User: The target is a DUF5076 domain-containing protein from Alphaproteobacteria.

Target sequence: MSARPKIRLSRLRDIGWTHWNPIGLLEPGQNWEDISNADKYDGYLILVAGMVRNDIAEEEAIEYLMTIESEHMGLGRRSREAAEATIIAIQADDQLWNNG

Starting nanobody, numbered sequentially: QVQLVETGGGLVQPGGSLRLSCTASGFSIKNFYMRWVRQAPGKGLEWLSGIFADGSFTTYADSVKGRFTISRDNAKNTLYLQMNSLQPDDTAVYFCAALDTQLLEDGIFSGFSDYWGQGTQVTVSS

Structure prediction before any mutation:
């Protein structure tokens, strides 16, 4: 409670690049650790992880990710499946937060 | 002390408009993701809208898209919700909330919890 939590950024990136990756920037067989822009999604993922940690409703987190896809990345309104999977993976990763 | 205070609620007829304000004290909203949530009588919390710290992204629940507009004025330390085309189903207590999700050095989360105002009543009735 009194200590500020610490996120394991490599785990968060793994979730985002596996389940979200809306631009599709990985070649077949390539891992995000091997690319120069591995931090591409960090700001979005950090905010969503914070939402999940604070028990903010899934609809809000999903809509945030889908708004980034459509408005910032120019991808239009896509199926919500990738955003949902990302939120679920964040919720399910019991090692994402240090002492969290 | 950190405080969020909502104002601007009241009684309005169906089809009417209201503008809610939420003023922060004890912290600057410029670094916060700000949100509006409501609670209708006998119901749970319903998220309505969010706005990122720099104002570049706004999000809306489907139930209010096209009718409600979230905005912020960092100089006045104030969040707004413009509500148009109000209907009786919009009757609720409306809350603003603030979330700081910035990372500090070494991946430490900023540590600010989700802060909530006391709410302001909106009643839509003929």
């Amino acid at each position: 409670m009194s200590a500020r939590p610490k996120i394991r950024l490599s785990r968060l990136r793994d979730i985002g690049w596996t389940h979200w990756n809306p631009i599709g920037l990985l070649e077949p067989g390539q891992n995000w650790e091997d690319i120069s822009n591995a931090d591409k999604y960090d700001g979005y993922l950090i905010l969503v992880a914070g939402m999940v940690r604070n028990d903010i409703a899934e609809e809000e987190a999903i809509e945030y990710l889908m708004t980034i896809e459509s408005e910032h990345m120019g991808l239009g309104r896509r199926s919500r499946e990738a955003a949902e999977a990302t939120i679920i993976a964040i919720q399910a990763d019991d090692q994402l937060w240090n002492n969290g | 002390q950190v405080q969020l205070v909502e104002t601007g609620g009241g009684l309005v007829q169906p089809g009417g408009s209201l503008r809610l304000s939420c003023t922060a004290s004890g912290f600057s909203i410029k670094n916060f993701y700000m949100r509006w949530v409501r609670q209708a009588p006998g119901k749970g919390l319903e998220w309505l809208s969010g706005i990122f710290a720099d104002g570049s992204f706004t999000t809306y629940a489907d139930s209010v898209k096209g009718r409600f507009t979230i905005s912020r004025d960092n100089a006045k330390n104030t969040l707004y919700l413009q509500m148009n085309s109000l209907q009786p189903d919009d009757t609720a207590v409306y809350f603003c909330a603030a979330l700081d999700t910035q990372l500090l050095e070494d991946g430490i989360f900023s540590g600010f919890s989700d802060y909530w105002g006391q709410g302001t009543q909106v009643t839509v009735s003929s």

Reply: All structures and binding outcomes here are predictions, untested by experiment.

User: The first step is G111R, at a binder glycine that grazes target Arg4. Is it a predicted upgrade for binding?

Reply: No, it is predicted to be a sideways move. Arg111 only brushes target Pro5 and Arg53, probably too lightly to matter. The starting design remains the current lead.

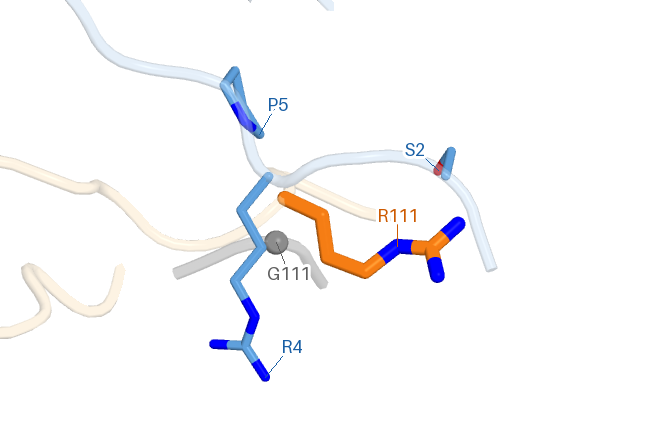
G111R near target Arg4 and Pro5, with the old residue gray, the new one orange and the target blue. In every panel, a dashed line is a polar contact in that particular model; only those that persist from model to model count as bonds in the text.

User: Binder Phe52 rests against target Leu47. Would F52R likely compromise the hold?

Reply: Unlikely; the modelled hold stays about the same. Arg52 skims target Tyr44, Tyr64 and His72, while binder Tyr33 gains contact with Tyr64, perhaps compensating. The substitution is not kept.

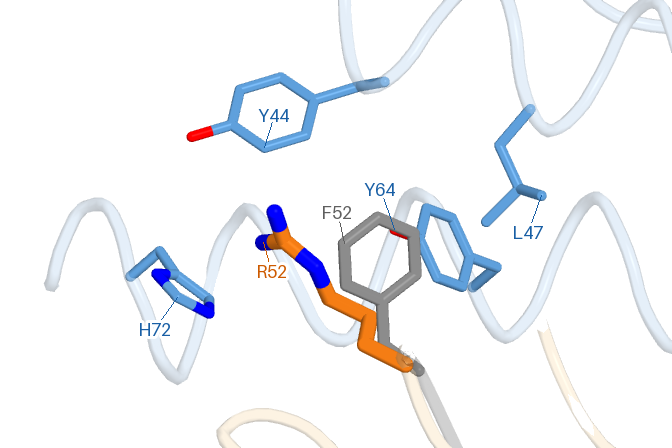
F52R among target Tyr44, Leu47, Tyr64 and His72.

User: Binder Arg35 lies against target Ile56 and forms a salt bridge with Glu60. Is the R35N variant expected to bind more strongly or more weakly?

Reply: Far more weakly, by prediction. No reliable binding mode emerges, plausibly because short, neutral asparagine cannot replace the charge pair.

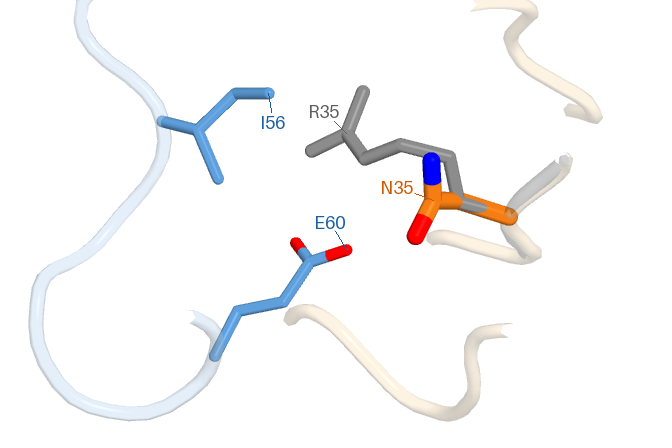
R35N overlaid on the earlier pose, beside target Ile56 and Glu60.

User: Binder Phe57 contacts target Ile68 and His72, binder Ile108 contacts target Arg4 and Lys6, and binder Phe112 has no steady partner. Is F57I/I108Y/F112L an upgrade?

Reply: Yes, a predicted upgrade, and it becomes the current lead. Ile57 meets target Tyr64 and Ile68, and Tyr108 adds target Pro5. Leu112 settles against target Pro5, Arg53 and Trp97, with a backbone hydrogen bond to Asn54. Leucine may fit where the ring could not, but no single substitution can take the credit.

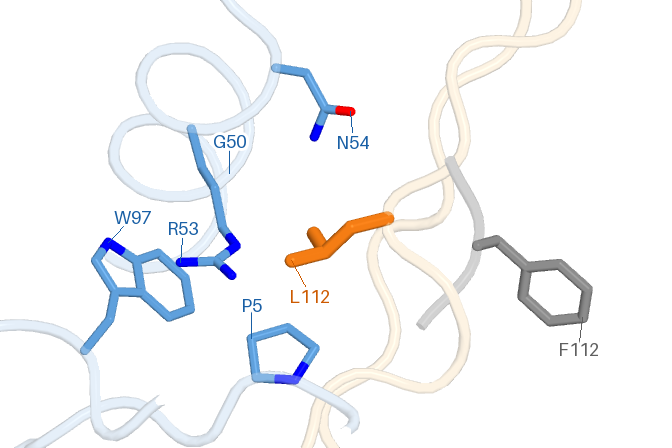
F112L amid target Pro5, Arg53, Asn54 and Trp97.

User: Binder Tyr108 now lies along target Arg4, Pro5 and Lys6. Would Y108F loosen the hold?

Reply: Probably not; predicted binding is similar, so tyrosine stays. Phe108 retains target Arg4 and Lys6, suggesting that the hydroxyl is dispensable.

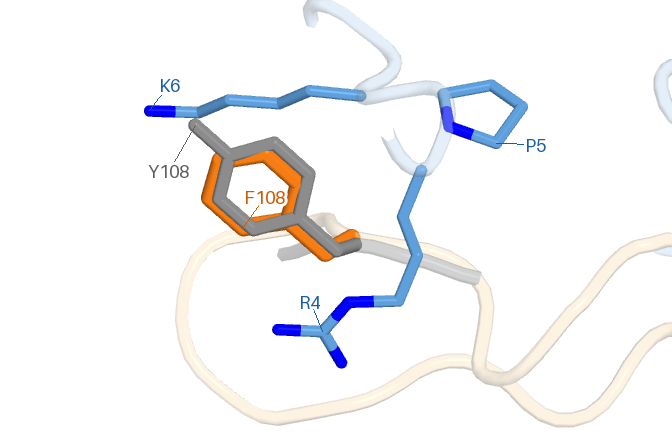
Y108F beside target Arg4, Pro5 and Lys6.

User: Y108W puts a larger ring by those same target residues. Is that a stronger binder or a weaker one?

Reply: Neither; it is computed to bind equivalently and is set aside. Trp108 has the same partners as tyrosine, so the extra surface apparently adds little.

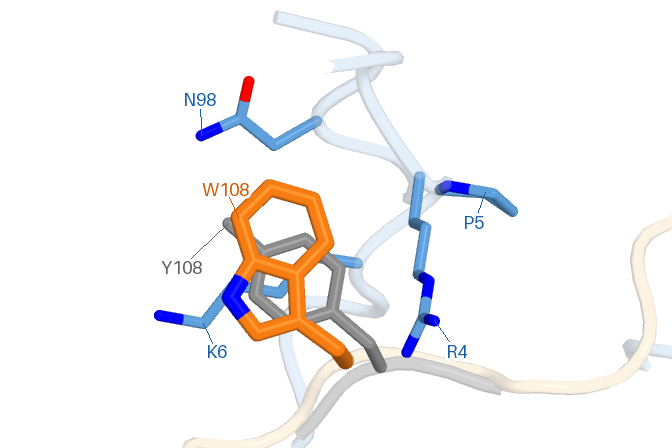
Y108W with target Arg4, Pro5, Lys6 and Asn98.

User: Binder Leu112 touches target Pro5, Arg53 and Trp97, and its backbone bonds to Asn54. Is L112N an upgrade?

Reply: No, the prediction is a sideways move, and leucine stays. Asn112 merely grazes target Asn54. The contacts do not explain why this costs so little, but leucine appears inessential.

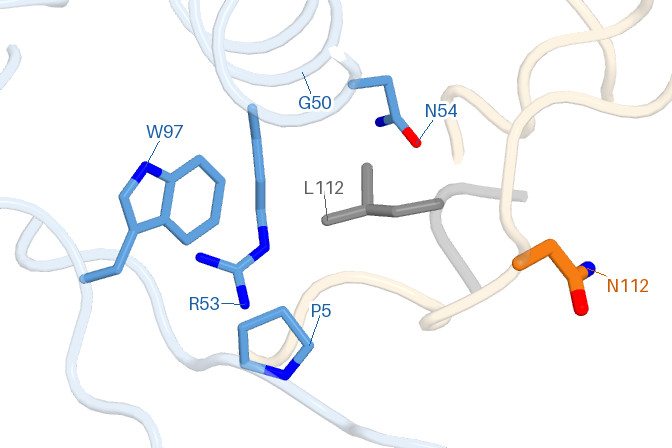
L112N near target Pro5, Arg53, Asn54 and Trp97.

User: Binder Tyr33 contacts target Leu47 and Met51 and hydrogen-bonds to Glu60, while binder Asp114 brushes target Asn54 and Ile56. Would changing both along with Leu112, in Y33N/L112G/D114Y, compromise the hold?

Reply: Yes, severely in the prediction, which finds no convincing complex. Losing the ring and hydrogen bond of Tyr33 is a plausible cause, though a flexible Gly112 or bulky Tyr114 could contribute.

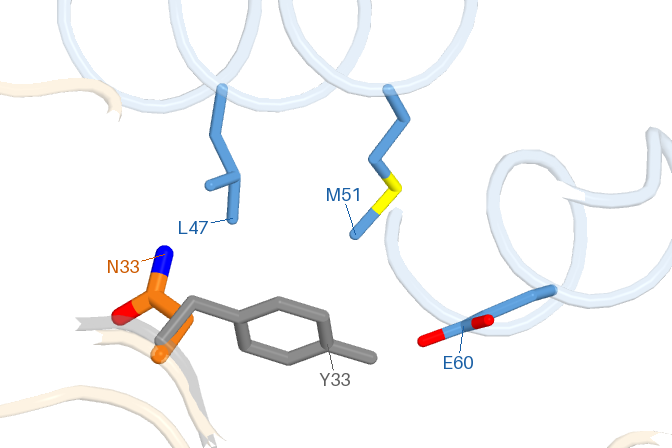
Y33N facing target Leu47, Met51 and Glu60.

User: R35V replaces the binder arginine that meets target Ile56 and Glu60. Stronger or weaker than the current lead?

Reply: Much weaker, as modelled, with no dependable placement on the target. Valine offers nonpolar surface, but presumably lacks the reach and charge that suit Glu60.

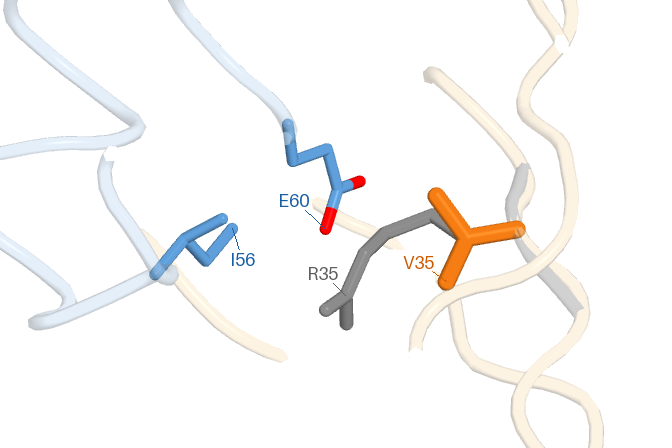
R35V superimposed on the earlier pose, with target Ile56 and Glu60.

User: Is Y108D an upgrade, given that it removes the binder's ring from target Arg4, Pro5 and Lys6?

Reply: No, predicted binding moves sideways, and Tyr108 stays. Asp108 contacts only target Lys6, forming a salt bridge that may offset the lost packing.

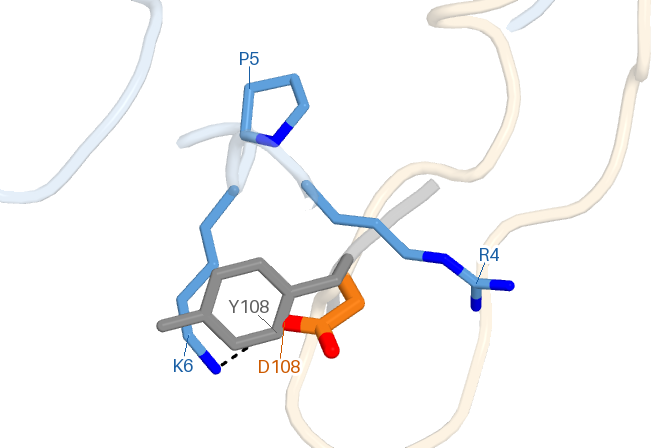
Y108D alongside target Arg4, Pro5 and Lys6.

User: Binder Thr59 meets target Glu63, Tyr64 and Thr67, and binder Leu99 meets target Met51 and Asn54. Would T59F/L99F/L112N, which also replaces Leu112 again, compromise the hold?

Reply: Yes, the predicted hold weakens. Phe59 trades target Glu63 for Ile68, Phe99 leaves target Met51 and adds Leu47, Gly50 and Ile56, and Asn112 keeps only target Pro5. Binder Tyr33 also loses its packing against target Glu60. Since L112N alone is tolerated, crowding by one or both new rings seems likely.

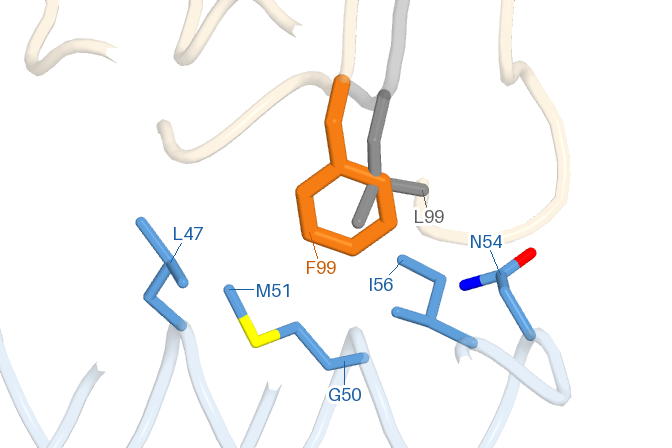
L99F among target Leu47, Gly50, Met51, Asn54 and Ile56.

User: Binder Tyr33 contacts target Leu47, Met51 and Glu60, binder Phe52 target Leu47 and Tyr64, and binder Leu103 target Ile46. Is Y33K/F52S/L103H stronger or weaker?

Reply: Far weaker in the prediction, with no trustworthy bound arrangement. These more polar side chains probably strip cover from the target's hydrophobic surface, though their effects cannot be separated.

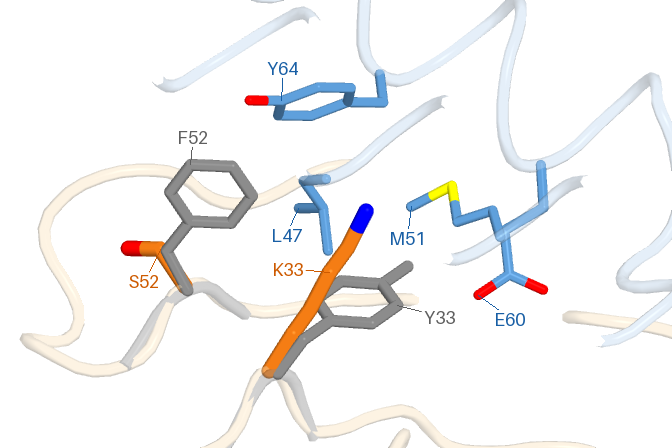
Y33K/F52S placed on the earlier pose, by target Leu47, Met51, Glu60 and Tyr64.

User: Is R35Y an upgrade over the binder arginine beside target Ile56 and Glu60?

Reply: No, it is a large predicted downgrade, and the binding mode is again uncertain. A big aromatic fails just as asparagine and valine do, which points to the missing salt bridge.

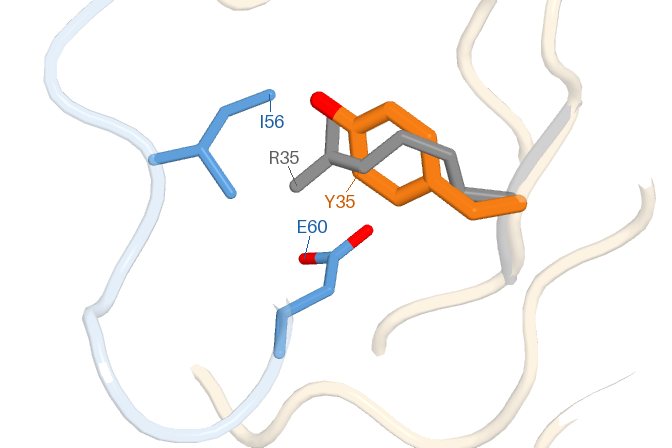
R35Y overlaid on the earlier pose, near target Ile56 and Glu60.

User: Binder Asp114 only skims target Asn54 and Ile56. Would D114Q compromise the hold?

Reply: Unlikely; the hold is predicted to tighten, making this the current lead. Gln114 sits more fully against both residues, perhaps because it reaches farther and has no charge to bury beside isoleucine.

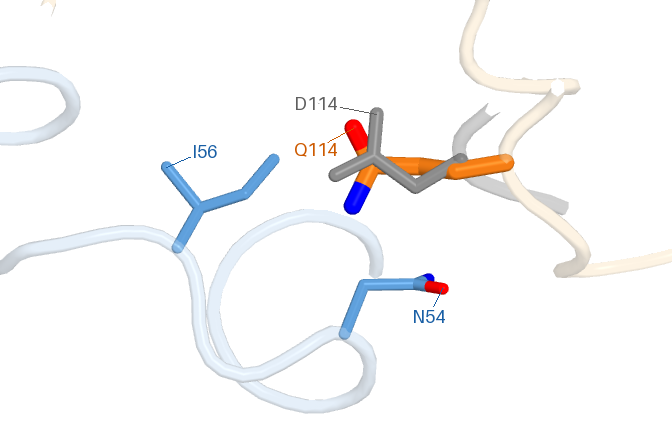
D114Q next to target Asn54 and Ile56.

User: Binder Gly107 shares a backbone hydrogen bond with target Ile7. Does G107Y make a stronger binder or a weaker one?

Reply: Neither; expected binding is equivalent, and glycine stays. Tyr107 preserves the bond and adds contact with target Leu9, so the backbone may matter more than the side chain here.

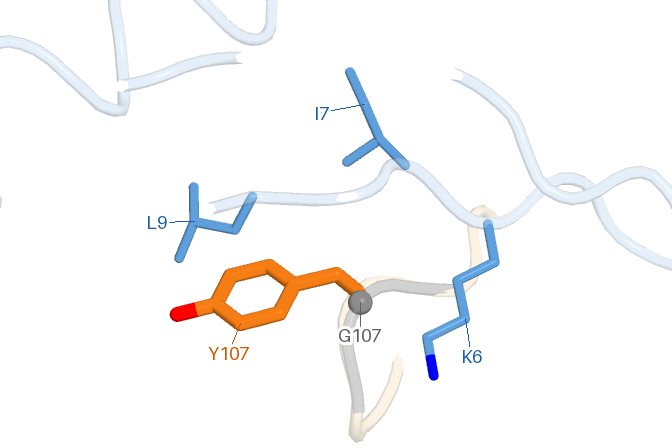
G107Y with target Lys6, Ile7 and Leu9.

User: Binder Tyr33 meets target Leu47, Met51 and Glu60, binder Leu99 meets target Met51 and Asn54, and binder Ser110 grazes target Arg4. Is Y33E/L99Y/S110P an upgrade?

Reply: No, a steep predicted downgrade. Glu33 only brushes target Leu47 and Met51, Tyr99 contacts target Met51 and Ile56, and Pro110 still grazes Arg4. Binder Arg35, Ile57 and Phe109 lose contact with target Ile56, Tyr44 and Ile46, respectively. Repulsion between Glu33 and target Glu60 is plausible, but the other substitutions may share the blame.

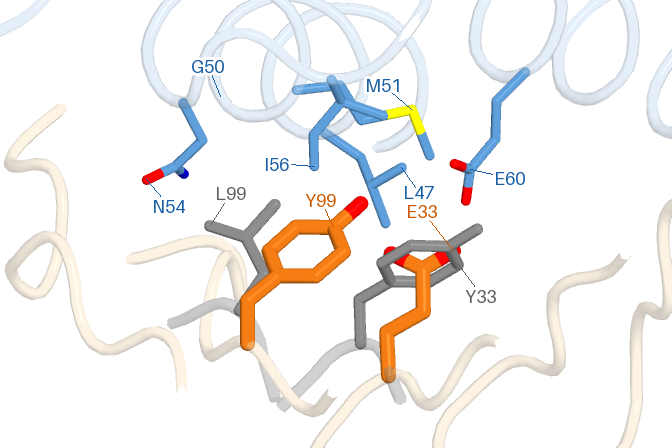
Y33E/L99Y amid target Leu47, Met51, Asn54, Ile56 and Glu60.

User: Binder Phe52 leans on target Leu47 and Tyr64. Would F52T compromise the hold?

Reply: Unlikely; the modelled hold tightens, and this becomes the current lead. Thr52 touches both only lightly, and binder Ile57 loses target Tyr44, so the contacts do not explain the gain. With bulky arginine neutral earlier, a smaller residue may simply fit more easily.

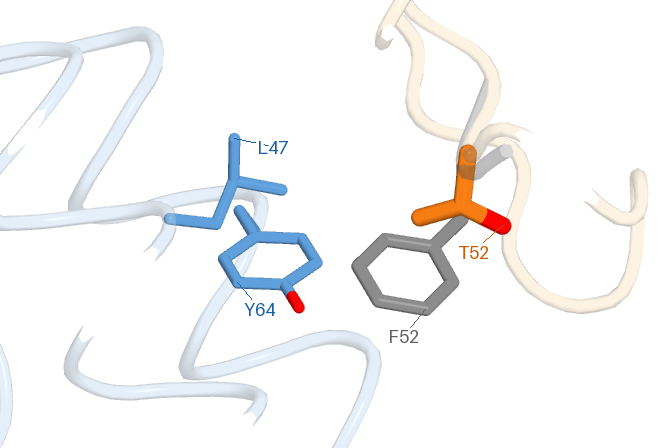
F52T beside target Leu47 and Tyr64.

User: Which design is best overall?

Reply: The one carrying F52T/F57I/I108Y/F112L/D114Q, which has a confidently modelled interface and is predicted to bind far better than the start.

Final sequence: QVQLVETGGGLVQPGGSLRLSCTASGFSIKNFYMRWVRQAPGKGLEWLSGITADGSITTYADSVKGRFTISRDNAKNTLYLQMNSLQPDDTAVYFCAALDTQLLEDGYFSGLSQYWGQGTQVTVSS

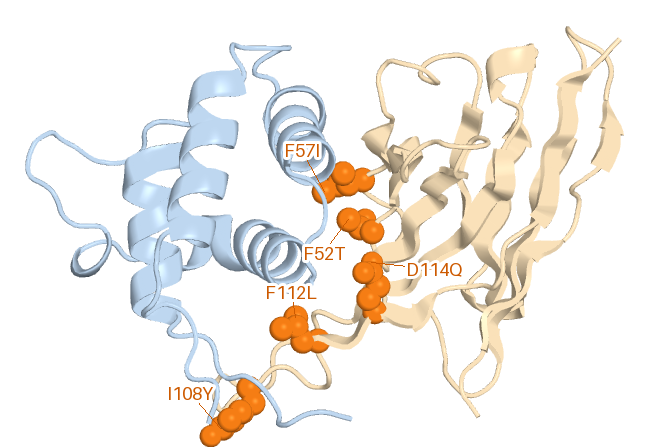
The final complex, with the target pale blue, the binder pale orange and the substituted side chains as orange spheres.

User: What does this target want from a binder?

Reply: The predictions favor an interface built around target Glu60, with a salt bridge from binder Arg35 and hydrogen bonds from binder Tyr33 and Trp47. Nearby, binder Lys65 pairs with target Glu63. Binder Tyr33, Leu99, Thr101 and Leu103 cover the hydrophobic patch of target Ile46, Leu47 and Met51, while the backbone at binder 107 and 109 bonds to target Ile7 and Pro5.

On the binder, they also favor small threonine at 52, the combination of Ile57, Tyr108 and Leu112, and neutral glutamine at 114, although Gln114 is not among the final model's contacts. Positions 107, 108, 111 and 112 tolerate the single substitutions tried.

Above all, avoid replacing Arg35. Be wary too of losing the ring at 33 or adding rings at 59 and 99, though that evidence comes only from combined substitutions.